Shaping a minibinder for the pilot lipoprotein GspS

The binder covers a mostly helical surface of GspS, the type II secretion system pilot lipoprotein of an unclassified Pantoea. Alanines, leucines and other nonpolar side chains line this surface, with polar and charged ones around it. The binder has 66 residues and three helices. All structures and outcomes here are computed, and none is a laboratory measurement.

Target sequence: MKMTNRLRTCVFVFLATALSGCQQHPPAKTLQPQQLNQLSALVAGSNWTRDYCQRSDIPDQQTLMRGALGQAKTRGWNTAQIEPQMLSNAINQRYAALTKDNQTNAQKCAALNVAIAPFLSHMRG

Starting binder: EEESALVELFDEIIEFILEFMTDEESFEEFIESFKELEKSLSSKEFERFMRRIIPFYFKFKKEKSQ

Computed backbone of the complex, before any changes:
């Protein structure tokens, strides 16, 4: 008669626990291309409209940048990733490209006045 | 990619503006102003803008439908 007692193996290691390697570092802070594109377009378009469409009521670039970043913040964008010099460089680049565009100034003014109007309105509120 | 700078800027501005429009009155004012652009733009440029605007228009109206 063999005394085969219960194997009292109170070992909590029944299955090898999955190696939980969740040490994925978050990506470094970078500007999202879409965010830079939209903000620079908005400010460059507003600058161009001020300069070429007799809209002297449109404020200077610094005010426009603050307004655009403020609106981005209300949308929940992480504006800390948007460096002012990077935004300014993009604004200048797009302003120059808009100036070189083959459309007439009248066509540019018509489109830009429509596009920027809600932004300019919101800056006051 | 080699599109007009005006078209590119307009498209980017519109995407930004439409994302934060929350009241119907502001959106309707924008749509009315946008209709005036047909007189100023080529049919191809206007069609591109219409294609960008129309989905937002229906999405906005659906959420606010009476």
């Amino acid at each position: 008669m063999k005394m085969t007692n219960r194997l009292r193996t109170c070992v909590f290691v029944f299955l090898a626990t999955a190696l939980s390697g969740c040490q994925q570092h978050p990506p470094a802070k970078t500007l999202q291309p879409q965010q830079l594109n939209q903000l620079s377009a908005l400010v460059a378009g507003s600058n161009w409209t001020r300069d070429y469409c007799q809209r002297s009521d449109i404020p200077d670039q610094q005010t426009l940048m603050r307004g655009a970043l403020g609106q981005a913040k209300t949308r929940g964008w992480n504006t800390a990733q948007i460096e002012p010099q990077m935004l300014s460089n993009a604004i200048n680049q797009r302003y120059a490209a808009l100036t070189k565009d083959n459309q007439t100034n009248a066509q540019k003014c018509a489109a830009l006045n429509v596009a920027i109007a809600p932004f300019l309105s919101h800056m006051r509120g | 990619e080699e599109e007009s700078a005006l078209v590119e800027l307009f498209d980017e501005i519109i995407e930004f503006i439409l994302e934060f429009m929350t009241d119907e009155e502001s959106f309707e004012e924008f749509i009315e102003s946008f209709k005036e652009l047909e007189k100023s733009l080529s049919s191809k440029e206007f069609e591109r803008f219409m294609r960008r605007i129309i989905p937002f228009y229906f999405k906005f109206k659906k959420e606010k439908s009476q």

At the start, the binder's first helix lies across target A41, L42, L98 and A115, and its second helix rests near target V114. Every replacement is made in the binder, and each mutant is built from and compared with the current lead, the best design so far.

1. F to Q at position 20: keep or toss? Prediction: keep; binding improves. In the loop after the first helix, F20 rests against target Q71 and H122. Glutamine instead hydrogen-bonds to target Q71 and R75 and lies along R75, suggesting that an amide suits this polar edge. The mutant becomes the current lead.

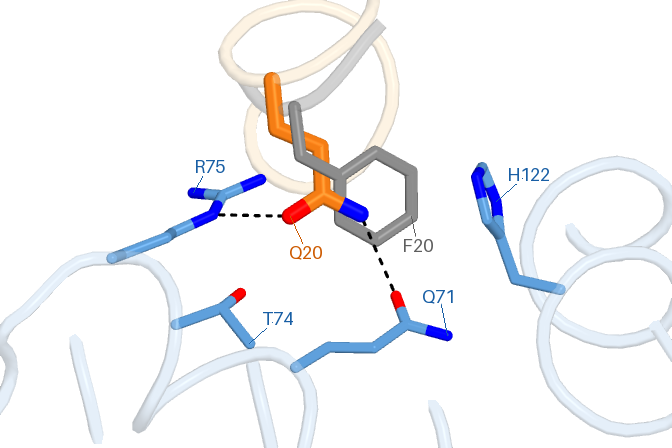
F to Q at position 20 near target Q71, R75 and H122, with the old side chain gray, the new one orange and target residues blue. In every panel, a dashed line is a polar contact in that particular model; some don't hold up in repeat predictions, and the text doesn't count them.

2. Does the mutant with E to G at position 19 and Q to F at position 20 lose affinity? Prediction: yes, affinity is lost. Position 19 only grazes target R75 either way. F20 touches target Q71, R75 and H122 but cannot make glutamine's hydrogen bonds. Glycine may also loosen the helix end, so either replacement could contribute.

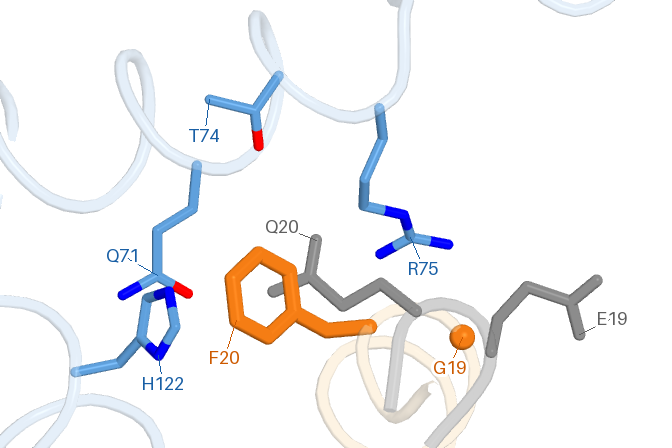
Q to F at position 20 and E to G at position 19 near target Q71, R75 and H122, with the old binder laid onto the new pose.

3. Is I to L at position 13 worth making? Prediction: probably not; binding falls. Both side chains reach from the first helix to target A41, L42 and A115. Nearby contacts rearrange, with binder I14 losing target A115 and I17 gaining it. Since leucine and isoleucine are the same size, shape probably matters here.

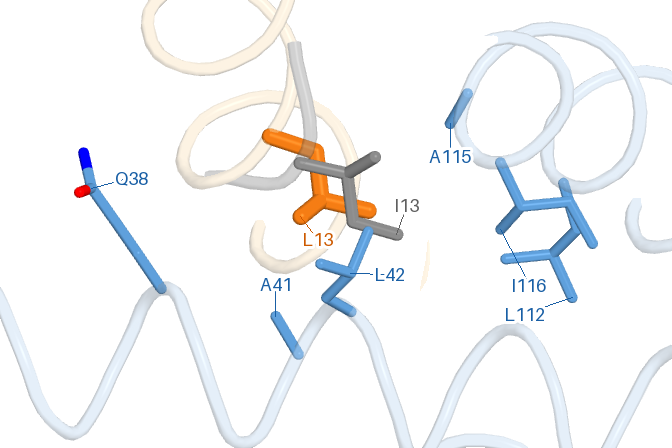
I to L at position 13 among target A41, L42, A115 and I116.

4. L to V at position 9, E to D at position 12 and S to V at position 40: keep or toss? Prediction: either; binding is about the same. V9 retains target A41, R94 and L98. D12 preserves the salt bridge to target R94 and adds A41, while V40, on the second helix, settles against target Q107 and A110. These additions bring no clear benefit, and the current lead stays.

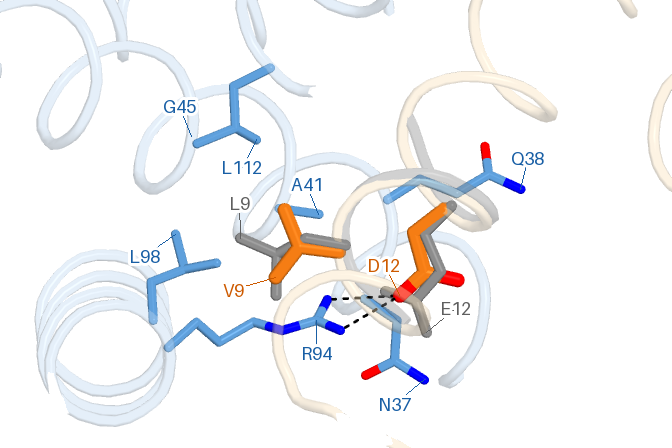
L to V at position 9 and E to D at position 12 near target N37, A41, R94 and L98.

5. Does the mutant with E to D at position 12 and I to T at position 13 lose affinity? Prediction: yes, it binds more weakly. D12 keeps glutamate's partners, but T13 no longer reaches target A115. A smaller, polar side chain on a nonpolar patch is a plausible cause.

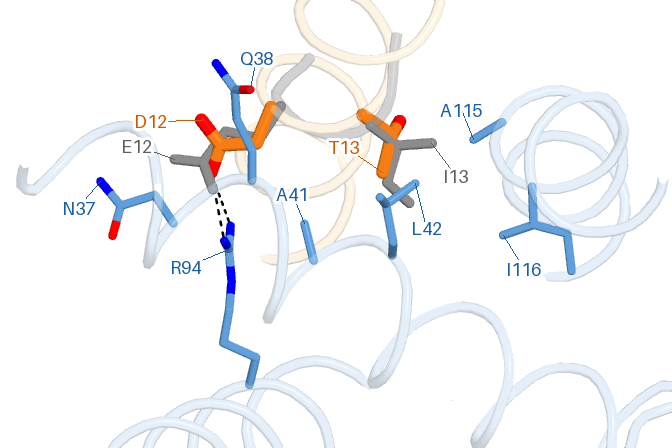
E to D at position 12 and I to T at position 13 near target A41, L42, R94 and A115.

6. Is I to T at position 13 worthwhile alone? Prediction: probably not; binding drops. Threonine again holds target A41 and L42 but loses A115. This replacement is enough to do harm, perhaps because it underfills the space and puts a hydroxyl among hydrocarbon groups.

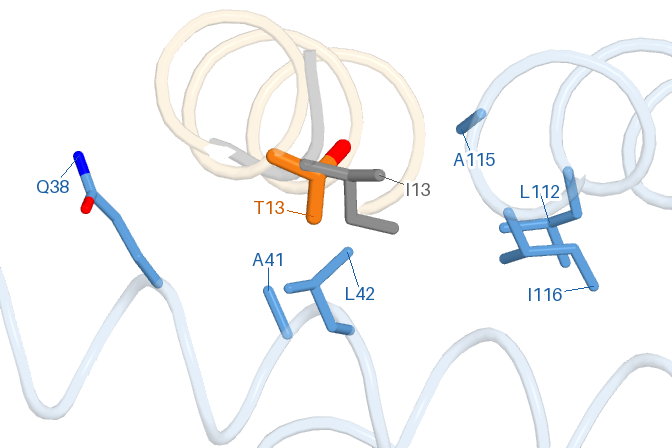
I to T at position 13 among target A41, L42 and A115.

7. L to Q at position 6 and F to E at position 16: keep or toss? Prediction: toss; binding worsens sharply. L6 nestles among target L98, A111 and L112, and F16 among target L39, L42 and W77. With both made polar, the binder adopts a different pose, Q6 hydrogen-bonding to target N102 and E16 touching target N37 and Q38. These look like hydrophobic anchors, though their separate roles remain unresolved.

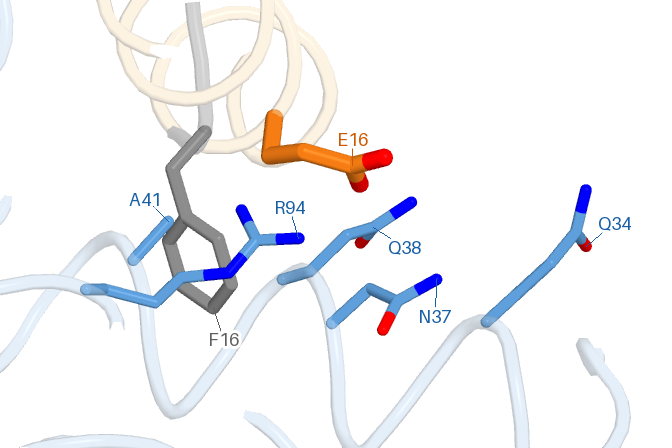
F to E at position 16 near target N37 and Q38, with the old binder laid onto the new pose.

8. Does the mutant with Q to F at position 20 and L to I at position 41 lose affinity? Prediction: yes, affinity declines. F20 trades hydrogen bonds for contact with target R75 and H122. In the loop after the second helix, I41 gives up target Q107 and just brushes A111. The first mutant makes phenylalanine the likelier cause.

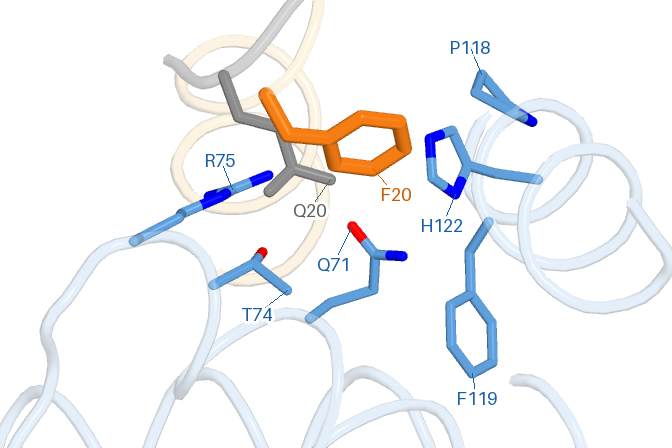
Q to F at position 20 near target Q71, R75 and H122.

9. Are I to V at position 17, L to I at position 41 and F to V at position 60 worth making? Prediction: probably, yes; binding gains. V17 keeps target P118 and F119, I41 leaves target Q107, and position 60 has no lasting target contact either way. Binder I13 gains target I116, but Q20 loses its hydrogen bonds, so the contacts offer no clear explanation. All three replacements enter the current lead.

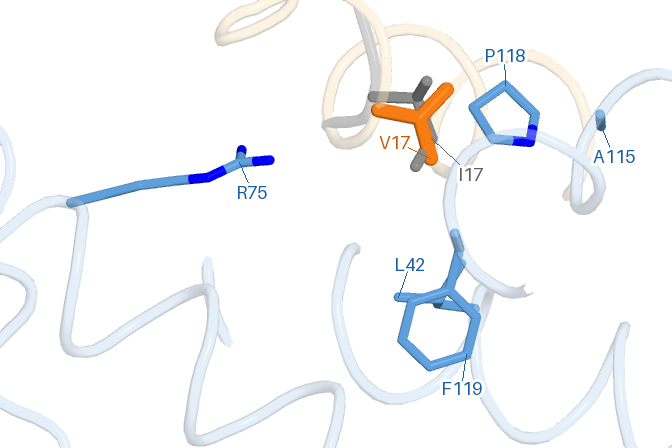
I to V at position 17 near target L42, P118 and F119.

10. I to V at position 13 and S to R at position 33: keep or toss? Prediction: toss; binding is much weaker. The shorter V13 loses target I116. On the second helix, bulky, charged R33 loses serine's contact with target V114, and binder F30 and L37 also shed contacts. Both helices appear less well seated.

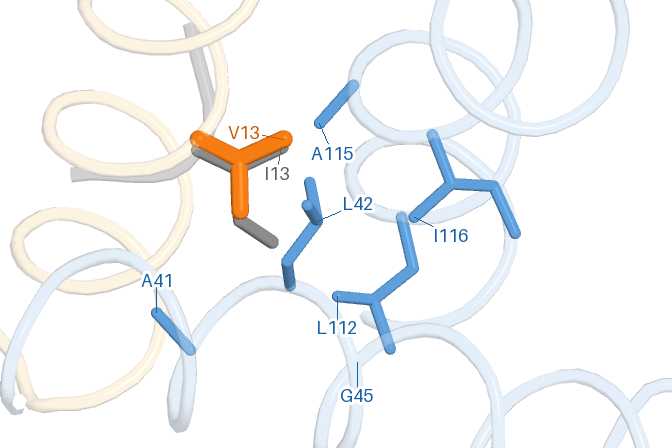
I to V at position 13 among target A41, L42, A115 and I116.

11. Does the mutant with S to T at position 4 lose affinity? Prediction: no, affinity is roughly preserved. Serine hydrogen-bonds to target loop residues D101 and Q103, whereas threonine hardly meets them. These bonds near the binder's tip seem to add little. The current lead keeps serine.

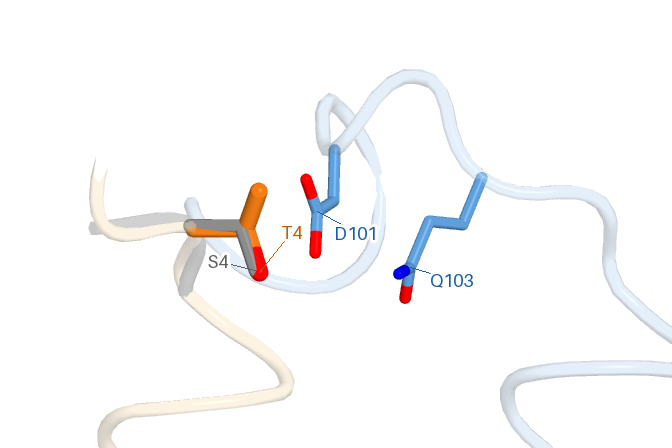
S to T at position 4 beside target D101 and Q103.

12. Are V to F at position 17 and L to Y at position 37 worth making? Prediction: probably not; binding falls steeply. F17 adds target L42 to P118 and F119, while Y37 exchanges target A110 and A111 for V114. The pose shifts and other first-helix contacts break, suggesting that one or both rings are too bulky.

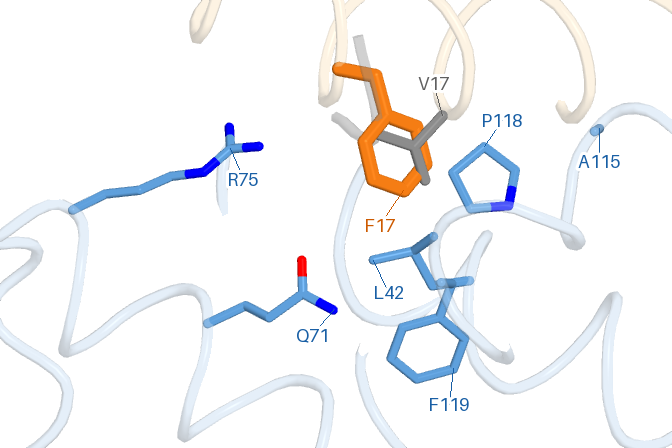
V to F at position 17 near target L42, P118 and F119.

13. E to D at position 12 and E to M at position 45: keep or toss? Prediction: keep; binding improves. D12 retains the salt bridge to target R94 and adds A41. On the third helix, M45 lies against target Q103 in place of glutamate's hydrogen bond. Closer packing may help at either site, and both replacements join the current lead.

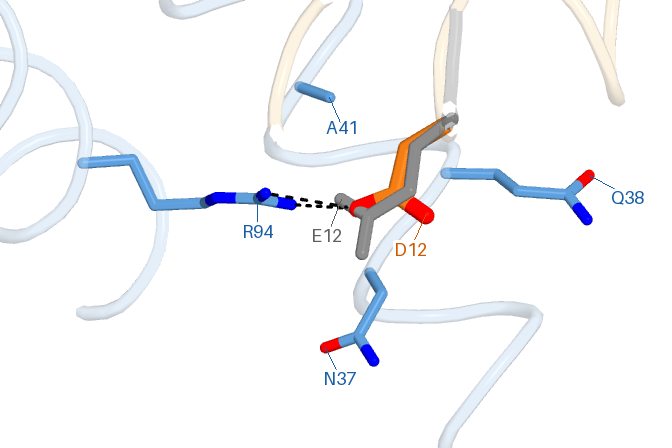
E to D at position 12 near target N37, Q38, A41 and R94.

14. Does the mutant with L to V at position 9 and S to V at position 40 lose affinity? Prediction: no, it gains affinity. V9 keeps target A41 and swaps A44 and R94 for L98. Where serine only skims target Q107 and A110, V40 sits against both and makes a backbone hydrogen bond to Q107. This pair also appears in the neutral fourth mutant, so its value seems to depend on the surrounding sequence. Both are carried forward.

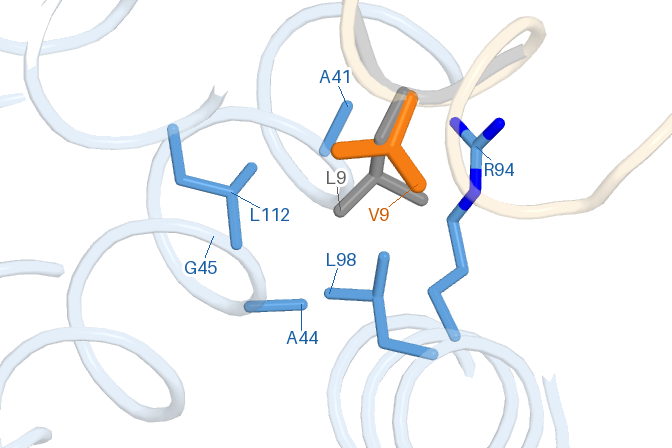
L to V at position 9 near target A41, A44, R94 and L98.

15. Are F to Y at position 16 and E to S at position 19 worth making? Prediction: probably not; binding weakens. Y16 keeps most of phenylalanine's partners, loses target Q71 and hydrogen-bonds to the backbone of target A68 and A72. Position 19 remains barely in touch with target R75. The new bonds may not repay burying a hydroxyl, or serine may weaken the helix.

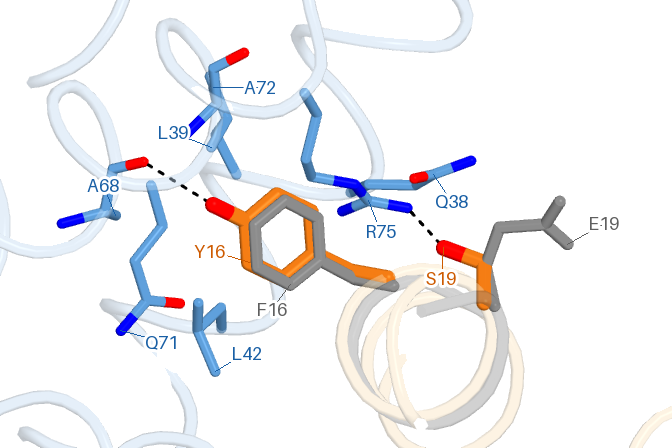
F to Y at position 16 and E to S at position 19 near target L42, A68, A72 and R75.

16. I to T at position 13 and F to R at position 46: keep or toss? Prediction: toss; binding is far worse. T13 loses target A41 this time, again consistent with a poorer fit. Position 46 makes no stable target contact as either residue, so any harm from arginine is probably indirect, perhaps through the binder's fold.

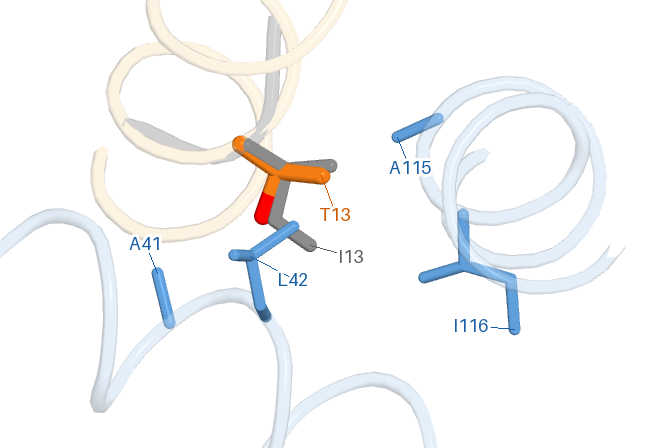
I to T at position 13 among target A41, L42, A115 and I116, with the old binder laid onto the new pose.

17. Does the mutant with D to Q at position 12 and M to Q at position 45 lose affinity? Prediction: yes, affinity is lost. Q12 keeps target N37, Q38 and A41, but without a charge it forfeits the salt bridge to R94. Q45 hydrogen-bonds to target Q103 instead of packing there. Either change could explain the decline.

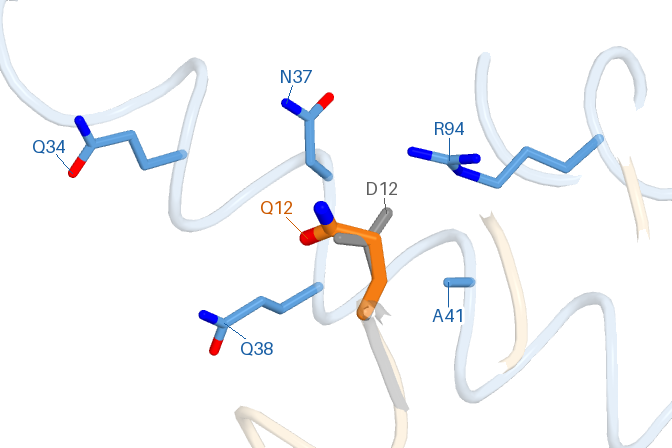
D to Q at position 12 near target N37, Q38, A41 and R94.

18. Are F to M at position 10, E to N at position 15 and Q to F at position 20 worth making? Prediction: probably not; binding falls. M10 adds target L112 to A111 and A115, while the shorter N15 nearly lets go of target Q38. F20 moves from target R75 to Q71, P118 and F119. Given the earlier phenylalanine mutants, position 20 may account for the loss.

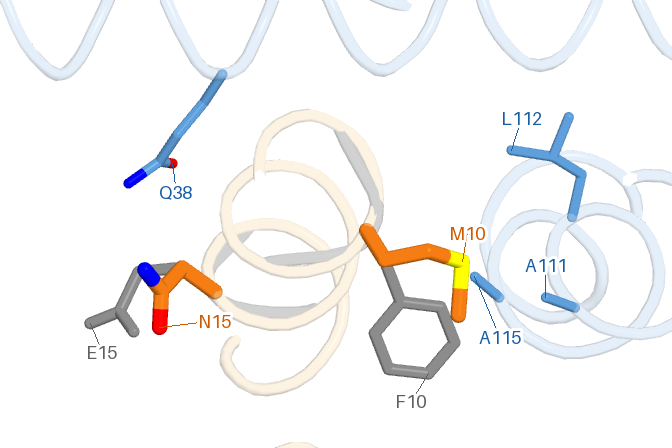
F to M at position 10 and E to N at position 15 near target Q38, A111, L112 and A115.

19. Q to F at position 20 alone: keep or toss? Prediction: toss; binding worsens greatly. Glutamine lies along target R75, whereas the ring touches only target H122. Q20 has no steady hydrogen bonds in the current lead, so those bonds cannot be the whole reason it is preferred.

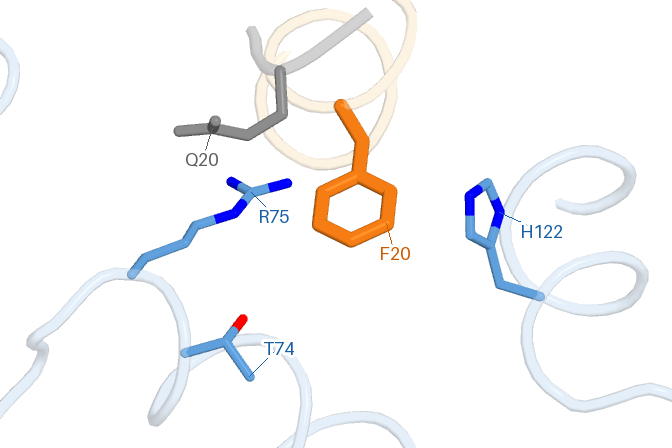
Q to F at position 20 near target T74, R75 and H122, with the old binder laid onto the new pose.

The best design overall is mutant 14, predicted to bind far better than the start, with a confidently modelled interface. Its new residues are V9, D12, V17, Q20, V40, I41, M45 and V60.

Final binder: EEESALVEVFDDIIEFVLEQMTDEESFEEFIESFKELEKVISSKMFERFMRRIIPFYFKVKKEKSQ

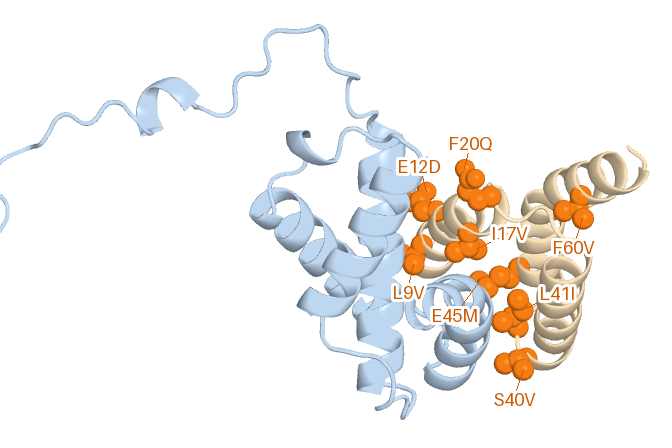
The final complex, with the target pale blue, the binder pale orange and side chains that differ from the start as orange spheres.

For this target, the predictions favor a closely fitting, nonpolar face on the binder's first helix. Position 13 does best as isoleucine, against target A41, L42, A115 and I116; leucine and threonine each do worse. Binder L6, by target A111 and L112, and F16, by target L39, L42 and W77, appear to anchor the ends, although both are only tested alongside other replacements.

Around that face, the predictions favor glutamine at position 20 beside target R75, and an acidic residue at position 12 opposite target R94. Valines at positions 9, 17 and 40 and methionine at position 45 belong to successful combinations, without individual proof. They also argue against phenylalanine at position 20, polar residues at positions 6 and 16 together, aromatic rings at positions 17 and 37 together, and the combinations that put arginine at position 33 or 46.